Sequence changes in a minibinder against a DNA ligase BRCT domain

The target is the BRCT domain of DNA ligase from Parabacteroides distasonis. Its binding site combines loops rich in small and polar residues with helices bearing several positive charges.

Target sequence: NRSEKLKGLTIVISGTFSKHSRDEYKAMIEQHGGKNSGSVSGKTDYILAGENMGPAKLEKAAKLGVKIINEDAFLNMLE

Starting binder, 89 residues: SKEDREYLRMMEGQYGPAMRAGDREGLEAGIRFVRRLQKDTVEEYREEIRDAESPEERREARRYLRRFLRESAPRMRRFIARLRRLLAQ

Modelled complex:
């Protein structure tokens, strides 16, 4: 059910967040069947971005065409 | 650097009004935010190092972490010290 909403998705977390901590978002990703990775790659489906996302990840996301979503968009996916 | 200028803009935009007004609650929130930003940034680089796909990507992530610790973190600590001095007034 909820554990399958992110099945097959690889998500990288970047930046500082206001609604939940980084650790909480990592747990949410795993709890809903997704995979959290610390490095952006061709396998990355989304970057969950908070404030102050680093420029290196921004460049890599643009180069690889990885979609960036904010906290609200991520939480809506779990609704 | 470009990253440093972006950090300074963010801090000034977010906490500049509280600093000018002497707003205790705002200054305390600023300290908490900057500390969290520091912690989160170091953790994020450590995760990049851990999960790097290649030795070259790992070396690059290590270089970013070292630069952050050398350049940005001291600036953030000085900013925190300034906010604490304002709170003591």
């Amino acid at each position: 059910n909820r554990s399958e909403k992110l099945k097959g998705l690889t998500i990288v977390i970047s930046g500082t967040f206001s609604k939940h901590s980084r650790d909480e978002y990592k747990a949410m990703i795993e709890q809903h069947g997704g995979k959290n990775s610390g490095s952006v790659s061709g396998k990355t489906d989304y970057i969950l971005a908070g404030e102050n996302m680093g420029p290196a990840k921004l460049e890599k996301a643009a180069k690889l065409g990885v979609k960036i979503i904010n906290e609200d968009a991520f939480l809506n996916m779990l609704e | 650097s470009k990253e440093d200028r972006e950090y300074l803009r963010m801090m000034e935009g977010q906490y500049g009004p509280a600093m000018r007004a002497g707003d205790r609650e705002g200054l305390e929130a600023g300290i908490r935010f900057v500390r969290r930003l520091q912690k989160d940034t170091v953790e994020e680089y450590r995760e990049e190092i851990r999960d790097a796909e290649s030795p070259e990507e790992r070396r690059e992530a290590r270089r970013y972490l070292r630069r952050f610790l050398r350049e940005s973190a001291p600036r953030m600590r000085r900013f925190i010290a300034r906010l604490r001095r304002l709170l003591a007034q």

Nothing here has been tested in an assay; all structures and effects on binding are a model's predictions. Each mutant is built from and compared with the reference, the best design so far. Residues belong to the binder unless marked as the target's. Initially, binder helix 2 lies across the site, flanked by contacts from helices 1 and 3.

1. Once Phe33 to Leu, Leu37 to Lys and Glu48 to Arg are in helix 2, predicted affinity is far lower. Lys37 hydrogen-bonds to target Thr16 and Arg48 to the backbone of target Asn52, but the Glu48 salt bridge to target Lys57 is gone and the binder shifts. Added positive charge may suit this basic site poorly.

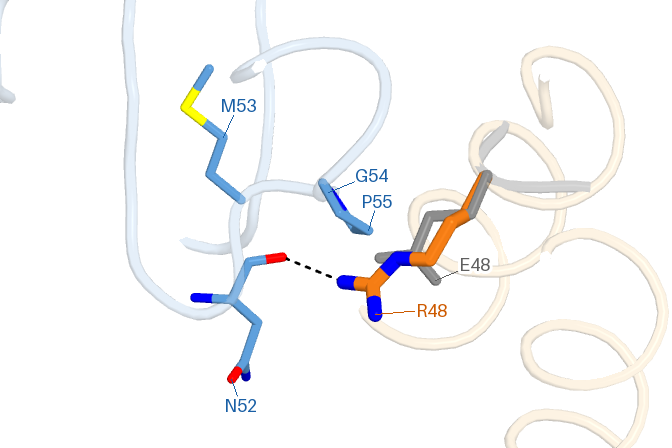
Glu48 to Arg near target Asn52 and Gly54, with the old binder overlaid on the new pose (old side chain gray, new orange, target residues blue). Only one of the repeated predictions is pictured each time, with dashes for its possible hydrogen bonds; the text follows the consensus of the predictions, so the two can differ.

2. The mutant with Phe33 to Ile, Glu47 to Ile and Asp51 to Glu is predicted to perform far worse than the reference. It cannot be placed reliably on the target, so its contacts are unknown. Isoleucine cannot replace the Glu47 salt bridges to target Arg22 and Lys26, which may contribute.

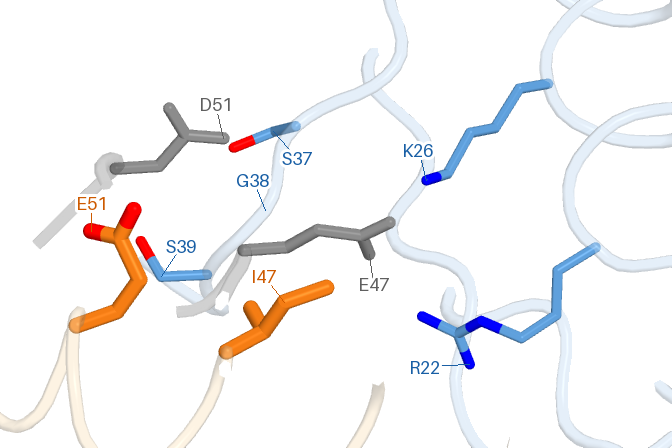
Glu47 to Ile and Asp51 to Glu, with target Arg22, Lys26 and Gly38.

3. If Tyr7 to Ile and Gln14 to Lys are applied to helix 1, modelled binding goes up. Ile7 only grazes target Asn52, where tyrosine rested, and Lys14 just reaches target Glu51, possibly adding charge attraction. Phe33 and Asp40 gain packing against target Glu51 and Thr16, respectively. Both changes enter the reference, their separate effects unknown.

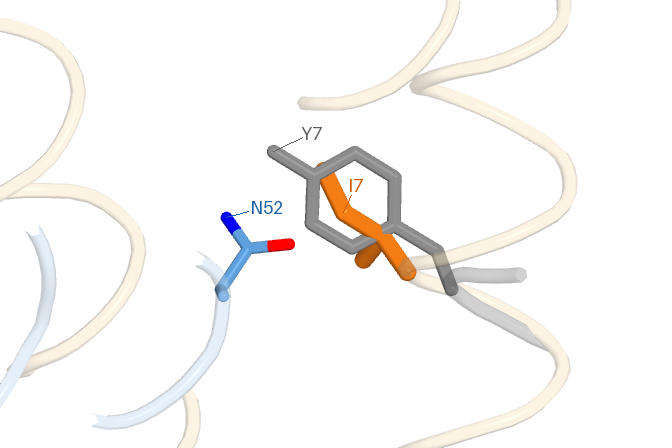
Tyr7 to Ile beside target Asn52.

4. With Leu37 to Ala, Glu44 to Pro and Glu47 to Arg in the sequence, expected affinity is far lower. Position 44 loses its hydrogen bonds to target Ser14 and Gly15, the salt bridges from positions 44 and 47 disappear, and the binder docks differently. Proline probably also distorts helix 2.

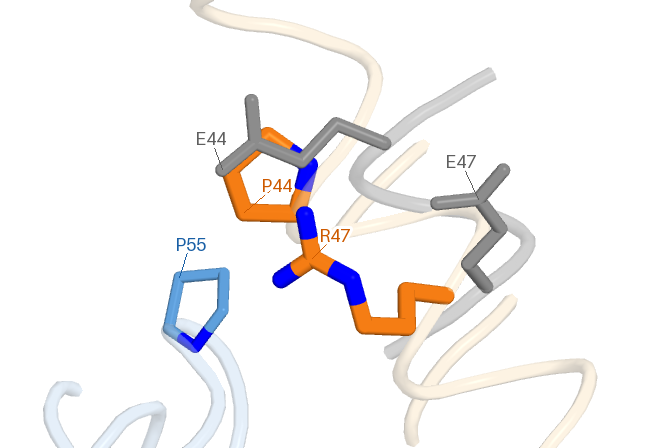
Glu44 to Pro and Glu47 to Arg with target Pro55, the old binder overlaid on the new pose.

5. The Gly13 to Arg mutant is predicted to perform on par with the reference. This helix 1 arginine merely brushes target Glu51, while Met10 loses contact with target Asn52. Glycine stays.

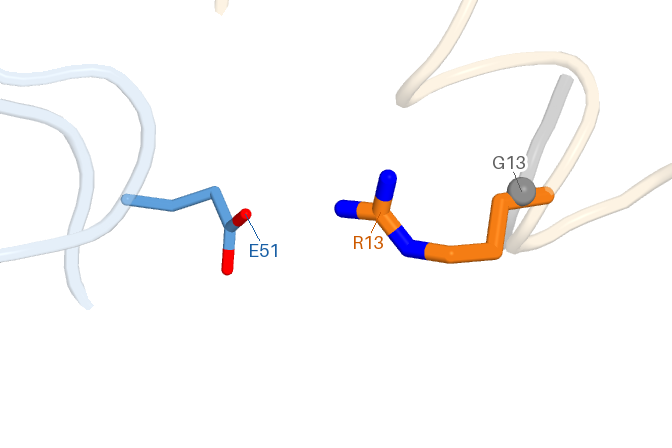
Gly13 to Arg near target Glu51.

6. If Tyr64 to Met is applied to helix 3, computed binding goes up. Either side chain rests against target Ala56, but flexible methionine may let the binder settle better. Glu3 gains a hydrogen bond to the target Ala56 backbone, Glu6 meets target Pro55, and Glu53 bonds to target Ser41. Met64 is kept.

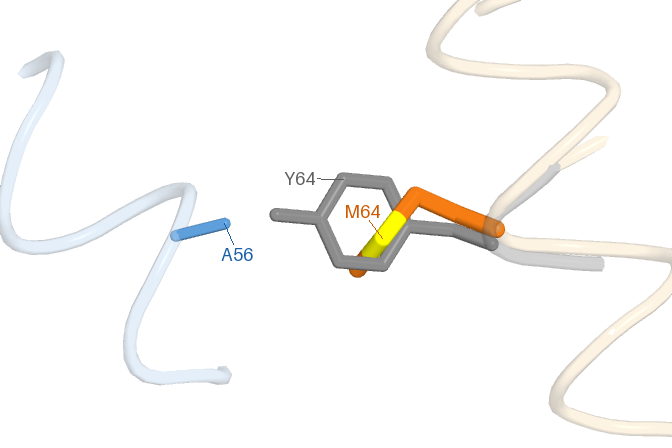
Tyr64 to Met beside target Ala56.

7. Once Glu44 to Asp is in the sequence, predicted affinity is far lower. The shorter acid still engages target Ser14, Gly15 and Arg22 but loses the salt bridge to target Lys57, and helix 1 sheds contacts. Reduced reach may strain this binding arrangement.

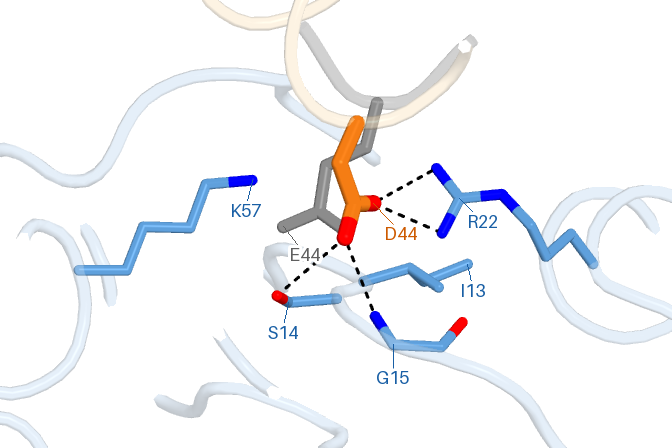
Glu44 to Asp among target Ser14, Gly15, Arg22 and Lys57.

8. The mutant with Glu44 to Asp and Glu60 to Arg performs far worse than the reference in the model. Arg60, on helix 3, forms a new salt bridge with target Glu59. This apparently cannot compensate as Asp44 again misses target Lys57 and helix 1 loses contacts with target Pro55 and Ala56.

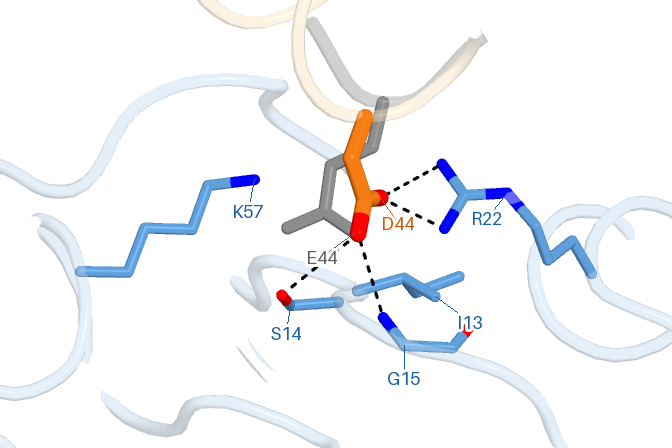
Glu44 to Asp with target Ser14, Arg22 and Lys57.

9. If Gly13 to Arg is applied to the reference now carrying Met64, predicted binding stays about flat. Neither residue holds a lasting target contact, and losing the Lys14 salt bridge to target Glu51 seems to cost little. The change is not retained.

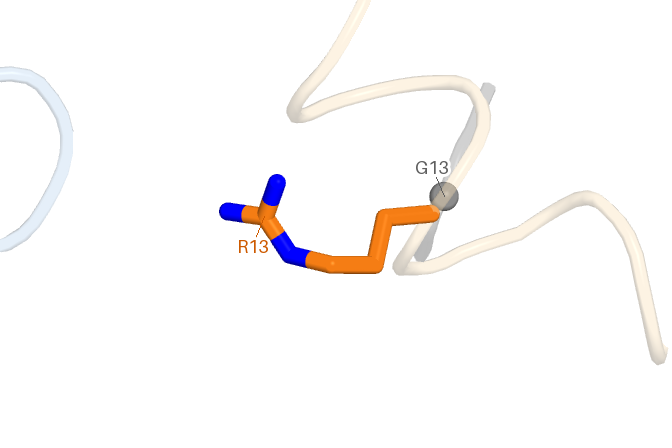
Gly13 to Arg, with no target residue near enough to show.

10. With Val34 to Asn in helix 2 and Arg62 to Gln in helix 3, expected affinity is lower. Neither position engages the target steadily before or after, yet helix 1 loses contacts with target Pro55 and Ala56. The effect is presumably indirect, perhaps through the binder's fold.

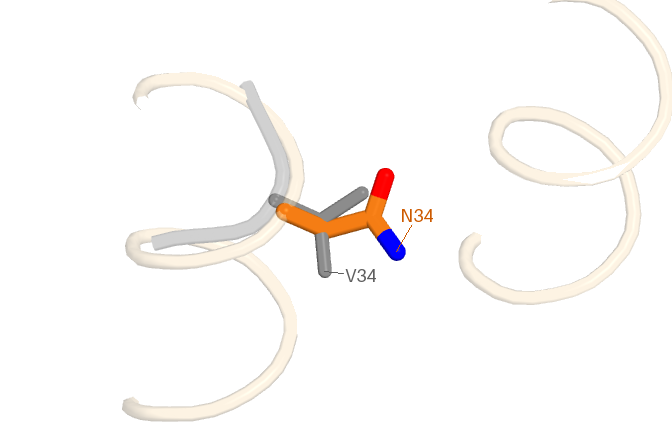
Val34 to Asn, with no target residue in range.

11. The mutant with Glu60 to Arg alone is predicted to perform worse than the reference. Here arginine, like the glutamate, finds no stable target partner. Lys2, Glu3 and Glu6 lose contacts with target Pro55 and Ala56, for reasons the local contacts do not reveal.

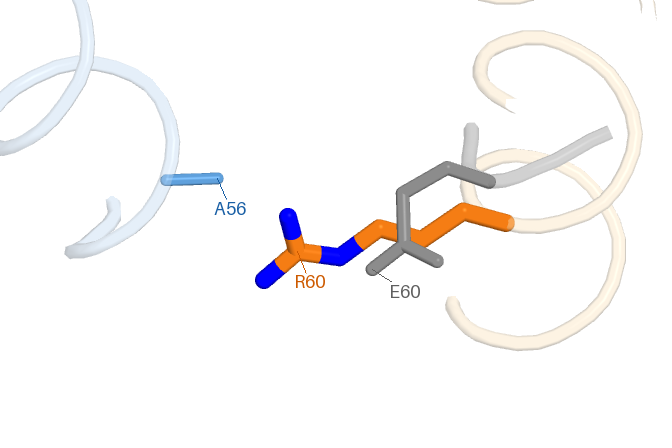
Glu60 to Arg near target Ala56.

12. If Ile31 to Val, Glu44 to Asp and Glu60 to Arg are applied, modelled binding falls sharply. Position 31 stays off the interface, Arg60 pairs with target Glu59, and helix 1 again loses contacts. Asp44 retains the salt bridge to target Lys57 here, so losing that bridge cannot fully explain the preceding aspartate results.

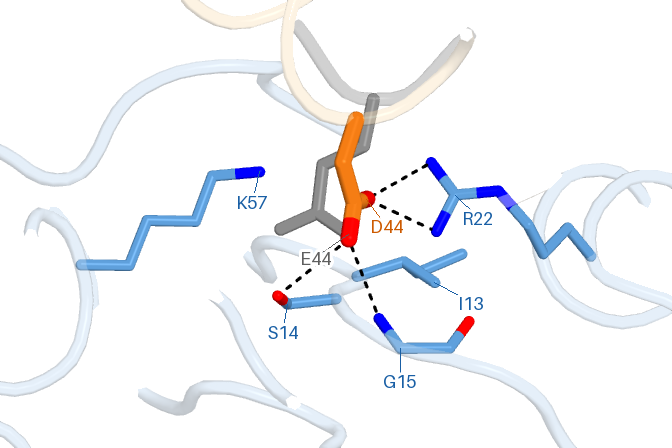
Glu44 to Asp beside target Gly15, Arg22 and Lys57.

13. Once Asp40 to Asn is in helix 2, predicted affinity is far lower. Aspartate hydrogen-bonds to target Thr16 and lies against target Arg22, whereas the neutral amide only packs against the threonine. Contacts rearrange elsewhere too. Since size barely changes, the negative charge or its hydrogen bonding probably matters.

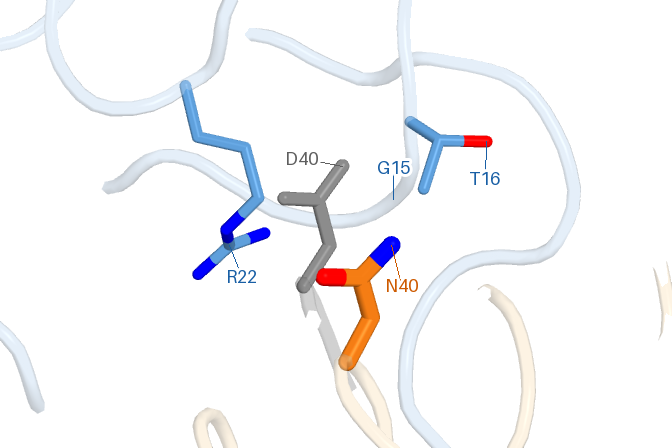
Asp40 to Asn with target Gly15, Thr16 and Arg22.

14. The mutant with Ile31 to Val and Glu44 to Asp is computed to perform far worse than the reference. Val31 adds no target contact, and both position 44 and Glu48 lose their salt bridges to target Lys57. The outcome resembles that of Asp44 alone.

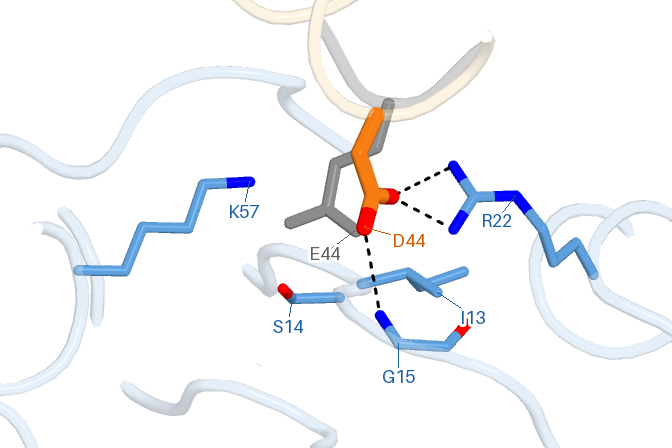
Glu44 to Asp near target Ser14, Arg22 and Lys57.

15. If Glu6 to Arg, Glu44 to Asp and Ala61 to Leu are applied, predicted binding goes up. Position 6 trades packing against target Pro55 for a hydrogen bond to target Asn52, and Leu61 reaches from helix 3 to target Ala56, which alanine did not. The binder shifts, and Asp44 keeps all the glutamate's partners while adding target Gly54. Lys14 now bonds to target Ser18, and Phe33 meets target Thr16. The shift may accommodate the shorter acid, though neither accompanying change is tested alone. All three enter the reference.

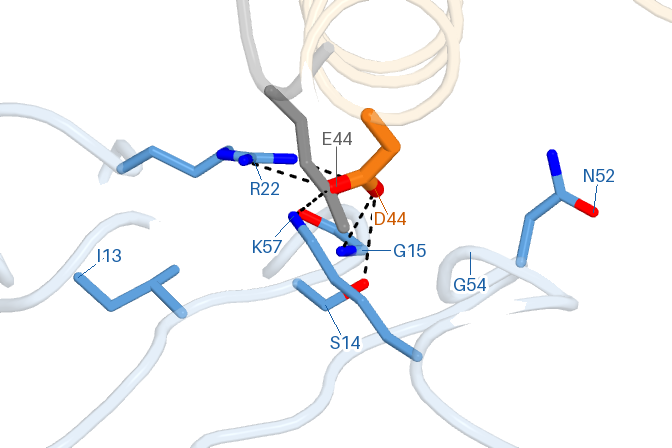
Glu44 to Asp among target Ser14, Arg22, Gly54 and Lys57.

16. With Asp44 to Ser, Asp51 to Gln and Glu57 to Met in the sequence, expected affinity is far lower. Ser44 merely touches target Gly15, giving up the acid's hydrogen bonds and salt bridges. Gln51 bonds to target Gly38 and Lys57, and Met57 covers target Pro55 and Ala56, but the binder moves and helix 1 loses contacts. Removing the acid at position 44 is a plausible cause.

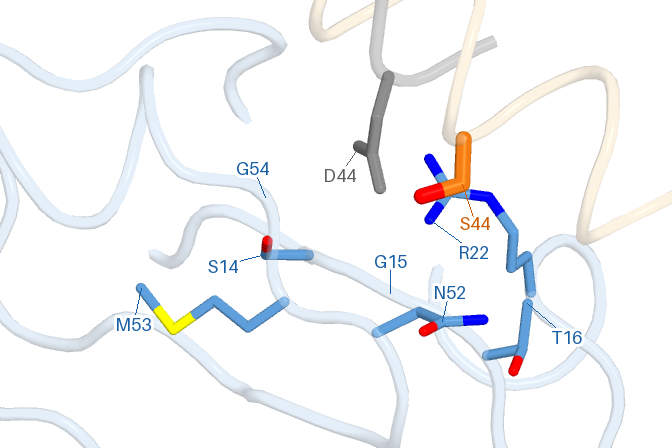
Asp44 to Ser with target Ser14, Gly15 and Arg22.

17. The mutant with Ile7 to Leu and Leu37 to Phe is predicted to perform worse than the reference. Position 7 still meets target Asn52, and Phe37 adds that same partner while keeping target Thr16. These contacts do not explain the decline.

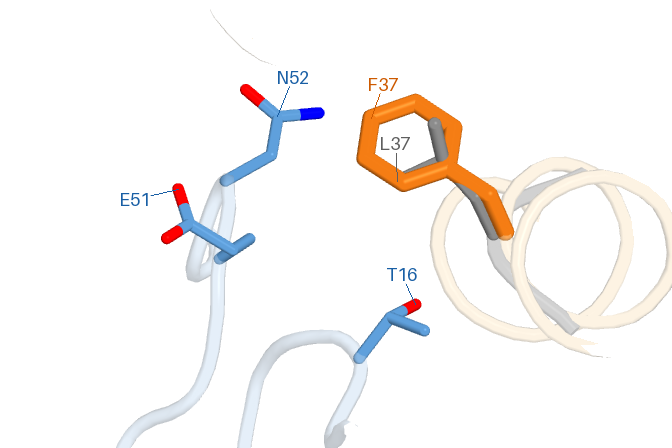
Leu37 to Phe near target Thr16, Glu51 and Asn52.

18. If Phe33 to Leu is applied, computed binding drops steeply. The ring lies against target Thr16, Phe17 and Glu51, whereas leucine holds none of them, and Lys14 loses its bond to target Ser18. A broad aromatic face seems necessary to span these loops.

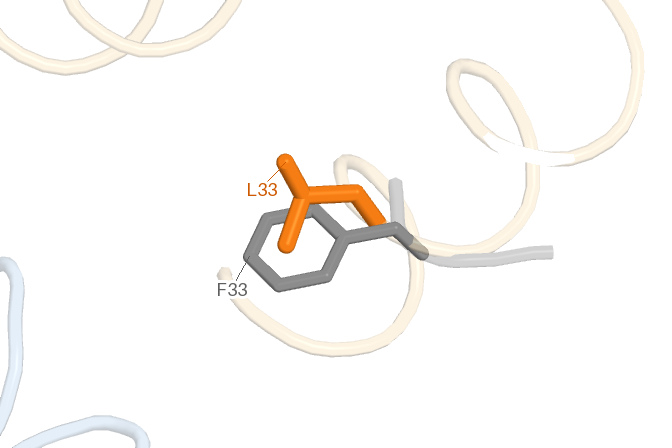
Phe33 to Leu, the old binder overlaid on the new pose, with no target residue close enough to draw.

19. Once Glu43 to Asp is in helix 2, predicted affinity is essentially unchanged. The shorter side chain loses its salt bridges to target Arg22 and Lys26, while Phe33 gains contact with target Ser18. Those bridges appear dispensable, perhaps because other acids also engage target Arg22. Glu43 stays.

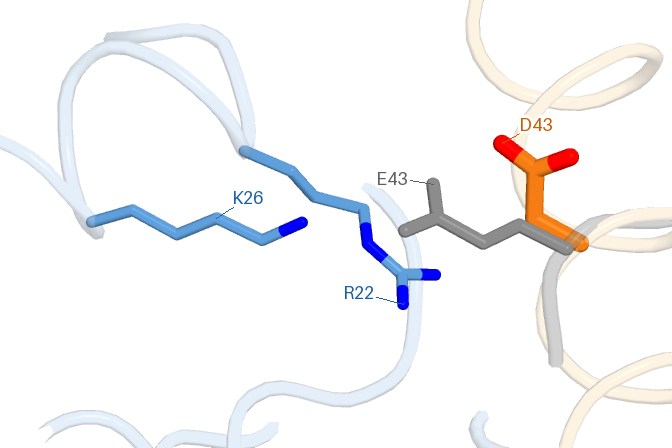
Glu43 to Asp near target Arg22 and Lys26.

The best design is mutant 15, predicted to bind far better than the start, with a confidently modelled interface. It carries Glu6 to Arg, Tyr7 to Ile, Gln14 to Lys, Glu44 to Asp, Ala61 to Leu and Tyr64 to Met.

Final sequence: SKEDRRILRMMEGKYGPAMRAGDREGLEAGIRFVRRLQKDTVEDYREEIRDAESPEERRELRRMLRRFLRESAPRMRRFIARLRRLLAQ

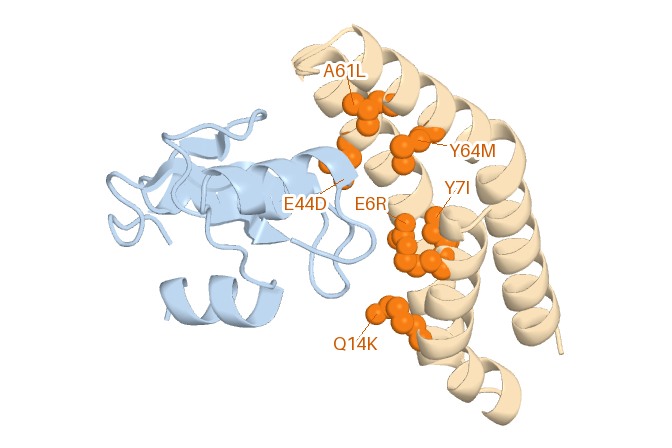
The final complex, with the target pale blue, the binder pale orange and side chains that differ from the start as orange spheres.

The predictions favor an acidic face on helix 2 directed at target Arg22 and Lys57. Position 40 prefers aspartate, bonded to target Thr16, and position 44 an acid bonded to target Ser14 and Gly15. Aspartate at 44 is favored only alongside Arg6 and Leu61; otherwise glutamate does far better. Glu47 and Glu48 extend this face, although neither is changed alone, while position 43 tolerates shortening.

Around these acids, the predictions favor phenylalanine at 33, Leu61 against target Ala56, and methionine over tyrosine at 64. On helix 1, the favored combination puts Arg6 and Ile7 at target Asn52 and Lys14 at target Ser18. The predictions disfavor neutralizing or reversing the central acids, proline within helix 2, a smaller aliphatic residue at 33 and arginine at 60. An extra peripheral contact is not enough to improve predicted binding when contacts elsewhere give way.